Researcher: What surface of the Xylella fastidiosa transcriptional repressor NrdR does this 74-residue minibinder cover?

Target: MYCLFCQHTDTRVIDSRVSEDGATIRRRRECEACGERFSTLETIELKLPVIIKKDGGREAFDGRKLRTSFDRALQKRPVAEERIEMAMRAVIHRLRMAGEREVPSIVVGECVMAELRKLDHVGYVRFASVYRSFQDVADFREEIEKLESELLVSREQLPLLEAAMESMGHPSIDQGGKHGA

Starting binder: DDLFRVLLDDDDYLVFRFTLSGESYYMVKSRSVIKDPDGDFDDFDFLEPGVLVIPVSDFDFTDPEDIIDYFKSQ

Computed backbone of the complex, before any changes:
């Protein structure tokens, strides 16, 4: 790593700290020529799949395009920045875990819809309406009723948890099996 | 039903009201927008072509034409 101040090509690491999430290493460096000190960040390089377009073309995965889709689907929605960032990482992780060097673009869209469904159901309906080319009232009705049906199932599980918490007299720590819904 | 109500369905627009998790929304879809259902999903720019979702609580619309006028102003 060269020195940014005097352009000497040789700097030494004098300290290294790993971030709390383990994904970043901050290194403190000192120039052996001028003595100036600076910090560098080392991050994990993710190997992303090539995207197979519908016309058969191939493009590198572009995280900026992915972010744009979330931003547009979630416009004016009360979703925290860090939740969006976690959803983007989940999409990238799922694409990598598919184990393919090349992934069809439709699979990327499916991953985005799955994450939007967790983030915000309104954003999900917006994205799904375009992604699946909803034309008719029936398409929208079916998707909205499906989402509401799933919320009702979750509501049935919540009373069981609340009853358990009331029997203990304070907020309880969950056991995995009780939240396995 | 109370979860879903069509307000307007013509050749140019679909406007409906729906409820999710106790909140109500209007949706406007322009029918003059892209007819290619095979759009490329890694570009993620396809939401611009004429879908809008608006919270009922944030907007005081009296009929579907007012909702469409608001959509066109965006």
């Amino acid at each position: 790593m060269y020195c940014l101040f005097c352009q000497h090509t040789d700097t030494r690491v004098i300290d290294s700290r790993v971030s709390e999430d383990g994904a970043t290493i901050r290194r403190r460096r000192e120039c052996e020529a001028c003595g100036e000190r600076f910090s560098t960040l080392e991050t994990i390089e993710l190997k992303l799949p090539v995207i197979i377009k519908k016309d058969g073309g191939r493009e590198a995965f572009d995280g900026r395009k992915l972010r744009t889709s979330f931003d547009r689907a979630l416009q004016k929605r009360p979703v925290a920045e860090e939740r969006i960032e976690m959803a983007m990482r989940a999409v990238i992780h799922r694409l990598r875990m598919a184990g393919e060097r090349e992934v069809p673009s439709i699979v990327v869209g499916e991953c985005v819809m799955a994450e939007l469904r967790k983030l915000d159901h309104v954003g999900y309906v917006r994205f799904a309406s375009v992604y699946r080319s909803f034309q008719d009232v029936a398409d929208f009705r079916e998707e909205i009723e499906k989402l509401e049906s799933e919320l009702l199932v979750s509501r049935e599980q919540l009373p069981l948890l609340e009853a358990a918490m009331e029997s203990m007299g304070h907020p309880s720590i969950d056991q995995g099996g009780k939240h396995g819904a | 039903d109370d979860l879903f109500r069509v307000l307007l369905d013509d050749d140019d627009y679909l406007v409906f009201r729906f409820t999710l998790s106790g909140e109500s929304y209007y949706m406007v879809k322009s029918r003059s927008v892209i007819k290619d259902p095979d759009g490329d999903f890694d570009d993620f720019d396809f939401l611009e072509p004429g879908v809008l979702v608006i919270p009922v609580s944030d907007f005081d619309f009296t009929d579907p034409e007012d909702i469409i006028d608001y959509f066109k102003s965006q």

Modeller: A mostly helical one. The binder's strands lie across a hydrophobic patch formed by target Val137, Phe140 and Ile144. An acidic binder loop meets target Lys53, Lys54 and Lys65, and sets its Phe44 against target Leu66, Val108 and Phe127. All structures and binding outcomes here are computed, not measured.

Researcher: Is Phe44Ile + Phe46Tyr worse at binding than the starting design?

Modeller: No, they're predicted to be comparable. Binder Ile44 trades target Lys65, Leu66 and Val108 for Thr68 and Arg72, which may offset the loss, while binder Tyr46 only grazes the surface. The start remains the current lead.

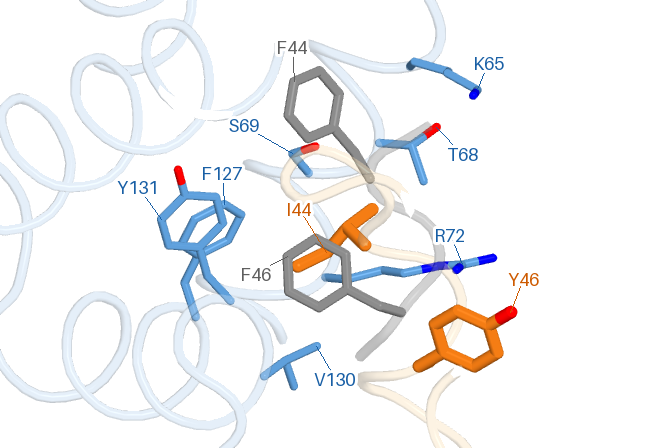
Phe44Ile + Phe46Tyr, with old side chains gray, new ones orange, and target residues including Ser69, Arg72 and Phe127 blue. Only one of the repeated predictions is pictured each time, with dashes for its possible hydrogen bonds; the text goes by what most predictions agree on, which may be fewer bonds.

Researcher: Assess whether Lys29Glu + Arg31Thr + Asp45Gln damages binding.

Modeller: It does; predicted binding suffers. Binder Glu29 hydrogen-bonds to target Ser129 instead of resting on Phe140, and binder Thr31 loses the bond to target Gln135's backbone. Either loss could matter; position 45 stays peripheral.

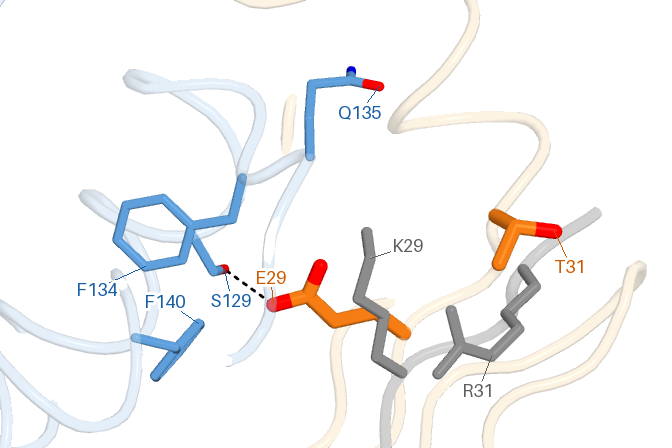
Lys29Glu + Arg31Thr beside target Ser129, Gln135 and Phe140.

Researcher: True or false: with Asp40Glu + Phe46Ala, the mutant no longer binds as well as the current lead.

Modeller: False; it's expected to bind just as well, so the lead stays. Binder Glu40 exchanges target Lys53 and Ser105 for a salt bridge with Lys54. Binder Ala46 gives up packing against target Phe127, suggesting the old ring is dispensable.

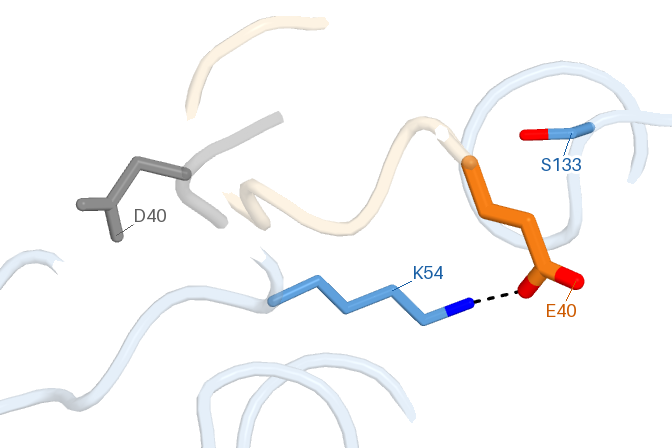
Asp40Glu near target Lys54 and Ser133, with the old binder overlaid on the new pose.

Researcher: Does Phe44Leu + Val53Phe lose or gain affinity?

Modeller: Neither, as modelled, and it isn't kept. In a shifted pose, binder Leu44 loses target Leu66 and Phe127, while the larger binder Phe53 adds target Val125. These effects may cancel.

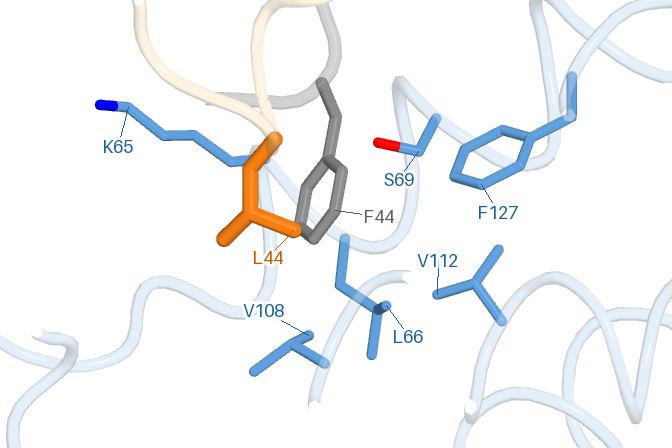
Phe44Leu among target Lys65, Leu66, Val108 and Phe127.

Researcher: What verdict would you give Asp38Gln + Asp40Trp + Val51Asp?

Modeller: Neutral; predicted binding is flat, and the lead stands. The pose moves, and binder Trp40 lies against target Ile51, Phe61, Lys65 and Val108. Binder Gln38 takes over the hydrogen bond to target Ser105, and binder Asp51 makes a backbone hydrogen bond with target Arg126. The contacts don't explain why this brings no gain.

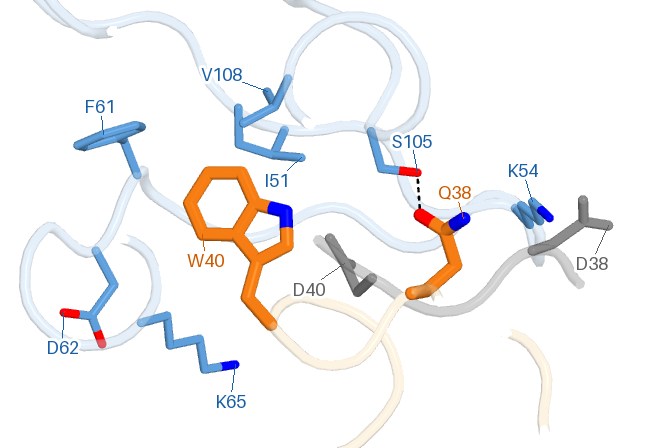
Asp40Trp + Asp38Gln near target Phe61, Lys65 and Ser105, with the old binder overlaid on the new pose.

Researcher: Does Phe4Gln + Phe46Tyr leave binding unchanged?

Modeller: No, computed binding goes down. Binder Gln4 hydrogen-bonds to target Arg141 but no longer covers Phe140 or Ile144. Since Phe46Tyr also appears in a neutral mutant, lost hydrophobic packing at position 4 is the likelier cause.

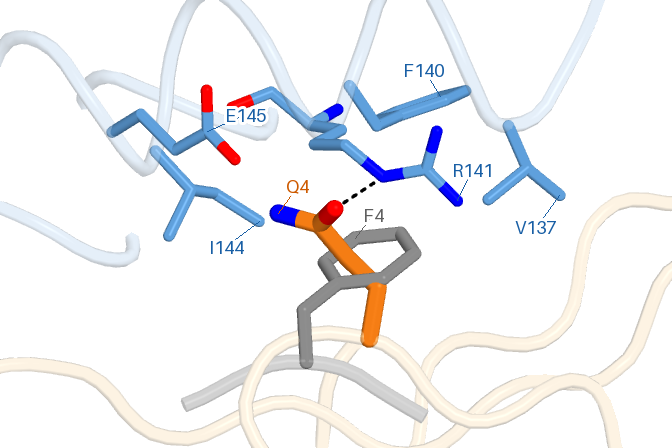
Phe4Gln beside target Val137, Phe140, Arg141 and Ile144.

Researcher: Is Ser21Asn + Met27Arg worse at binding than the current lead?

Modeller: Yes, it's predicted to be worse. In the lead, binder Ser21 makes a backbone hydrogen bond with target Glu148, and binder Met27 touches target Val125 and Phe140. Arginine may suit that nonpolar spot poorly, but the mutant can't be placed reliably enough to tell.

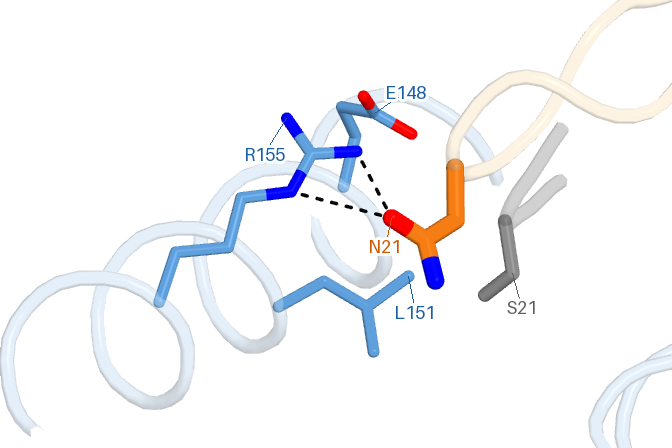
Ser21Asn with target Glu148, Leu151 and Arg155.

Researcher: Assess whether Phe16Ala + Phe41Met + Phe44Ser damages binding.

Modeller: It doesn't; modelled binding is stable, and the lead is retained. Binder Ala16 and Ser44 lose their steady contacts, while Met41 reaches target Val130 as well as Tyr131. The pose shifts, and a new salt bridge from binder Asp1 to target Arg141 may help compensate.

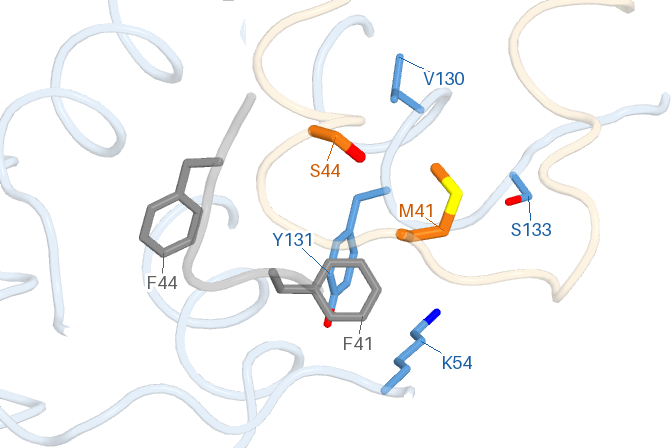
Phe41Met + Phe44Ser near target Val130 and Tyr131, with the old binder overlaid on the new pose.

Researcher: True or false: Met27Glu + Lys35Glu binds less well than the current lead.

Modeller: True, according to the prediction. Binder Glu27 hydrogen-bonds to target Ser129 but abandons Val125 and Phe140, while binder Glu35 hardly reaches the target. Replacing nonpolar packing with a charge at position 27 is a plausible cost.

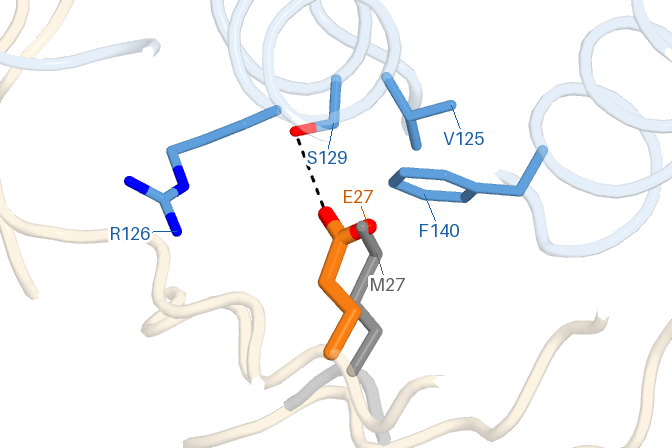
Met27Glu beside target Val125, Ser129 and Phe140.

Researcher: Does Arg31Leu + Phe41Tyr lose or gain affinity?

Modeller: It loses predicted affinity. Binder Leu31 touches target Gln135 without the former hydrogen bond, though binder Tyr41 gains one to target Ser133. The pose also shifts, taking binder Phe4 off target Val137, Phe140 and Arg141, which may be the greater loss.

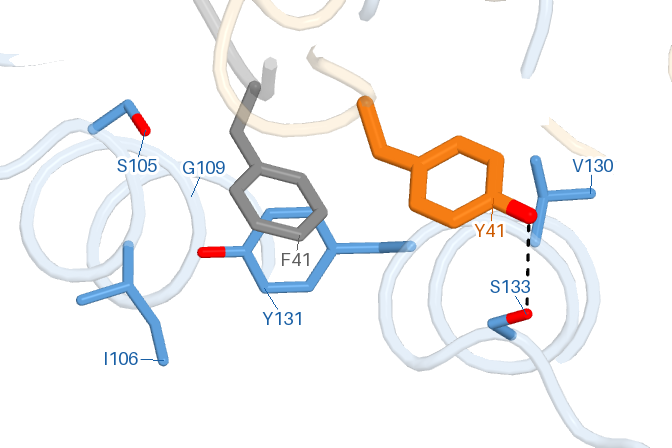
Phe41Tyr with target Val130, Tyr131 and Ser133.

Researcher: What's your verdict on Asp1Arg + Phe4Leu + Phe41Trp?

Modeller: Favourable; predicted binding goes up, and this becomes the current lead. Where binder Phe41 touches only target Tyr131, Trp41 settles against target Lys65, Leu66, Ser105, Val108 and Gly109. Binder Leu4 still covers target Val137 and Phe140, and binder Arg1 makes no lasting contact. The larger ring filling a pocket probably helps, though no mutant isolates it.

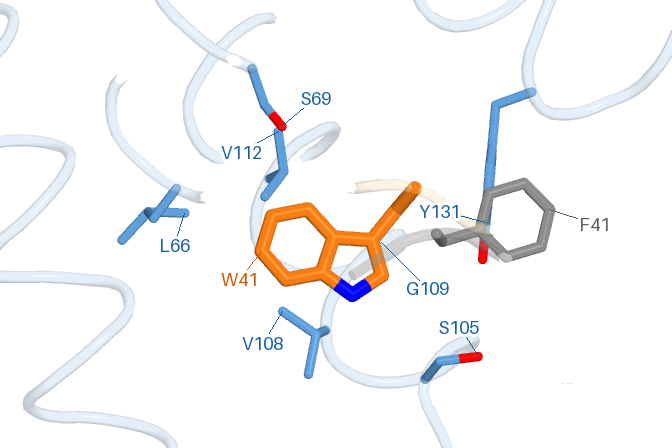
Phe41Trp among target Leu66, Ser105, Val108 and Gly109.

Researcher: Does adding Leu3His + Leu20His leave binding unchanged?

Modeller: No, computed binding rises, and both changes carry forward. Binder His20 keeps much of leucine's packing and adds hydrogen bonds to target His121 and Glu148, so a polar ring seems to suit this edge of the patch. Binder His3 largely withdraws from target Glu145 and Glu148.

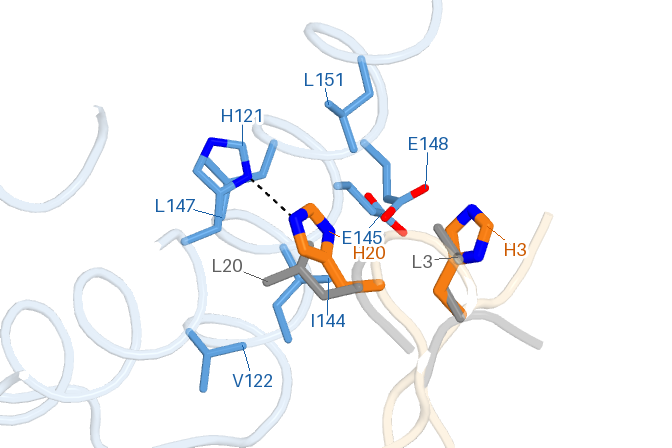
Leu20His + Leu3His near target His121, Glu145 and Glu148.

Researcher: Is Asp42Glu + Phe44Thr worse at binding than that lead?

Modeller: No, it's predicted to be slightly better and becomes the current lead. Binder Glu42 keeps the salt bridges to target Lys53 and Lys65. Binder Phe44 by now offers only a backbone hydrogen bond to target Arg72, whereas Thr44 bonds to that arginine and nestles against it and target Ser69. A small polar residue may fit better here.

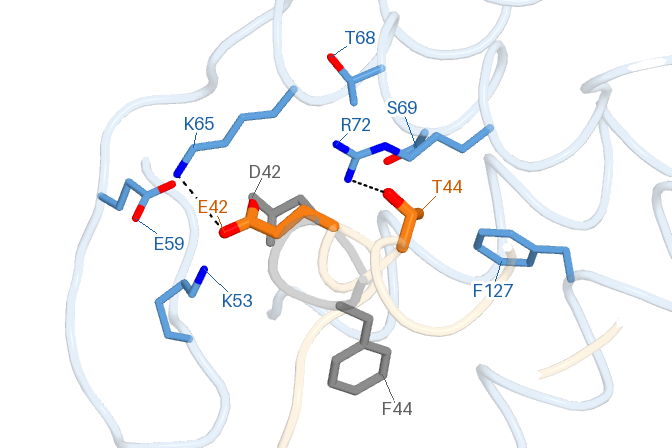
Asp42Glu + Phe44Thr beside target Lys53, Lys65, Ser69 and Arg72.

Researcher: Assess whether Asp38Pro + Asp40Trp + Val51Trp damages binding.

Modeller: It does; predicted binding suffers badly, so the changes are dropped. Replacing binder Asp40 removes a salt bridge to target Lys53 and hydrogen bonds to Lys54 and Ser105. The pose shifts, binder Pro38 has no stable contact, and binder Trp51 leaves target Arg126 for Ser129 and Phe140. Binder Trp40, tolerated earlier, may now compete with Trp41 for the space by target Ser69 and Gly109.

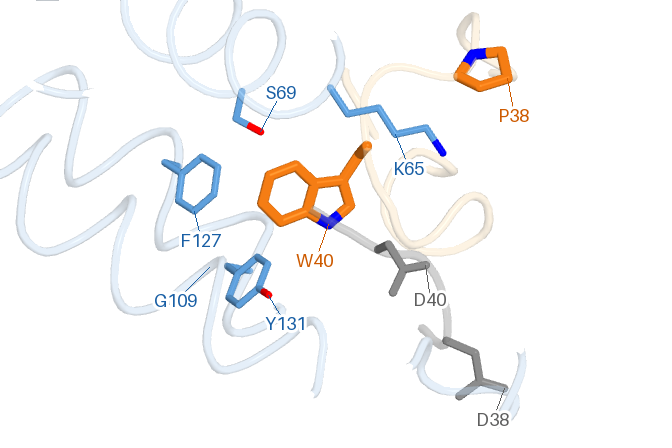
Asp40Trp + Asp38Pro near target Ser69, Gly109 and Tyr131, with the old binder overlaid on the new pose.

Researcher: Which design is best overall?

Modeller: The one carrying Asp1Arg + Leu3His + Phe4Leu + Leu20His + Phe41Trp + Asp42Glu + Phe44Thr. Its predicted binding is far better than the start's, with moderate confidence in the interface.

Final binder: RDHLRVLLDDDDYLVFRFTHSGESYYMVKSRSVIKDPDGDWEDTDFLEPGVLVIPVSDFDFTDPEDIIDYFKSQ

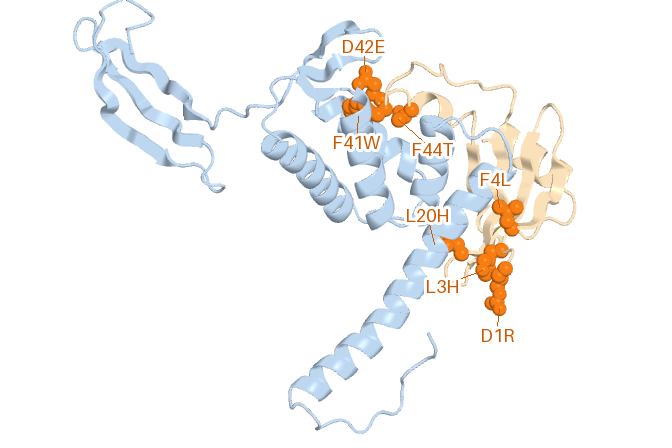
The final complex, with the target pale blue, the binder pale orange, and side chains that differ from the start as orange spheres.

Researcher: What does this target want from a binder?

Modeller: The changes come in groups, so individual roles are inferred. The predictions favor hydrophobic side chains at binder positions 4, 14 and 27 over target Val137 and Phe140, flanked by binder Lys29 and Arg31. At position 20, they favor a histidine that both packs and hydrogen-bonds. In the loop, they favor tryptophan at 41, in the pocket by target Leu66 and Val108, with acids at 40 and 42 facing the target's lysines. Position 44 can then be small and polar.

They disfavor trading nonpolar packing at 4 or 27 for polar or charged groups, removing the basic residues at 29 and 31, and crowding in bulky rings at 40 and 51 once Trp41 is in place.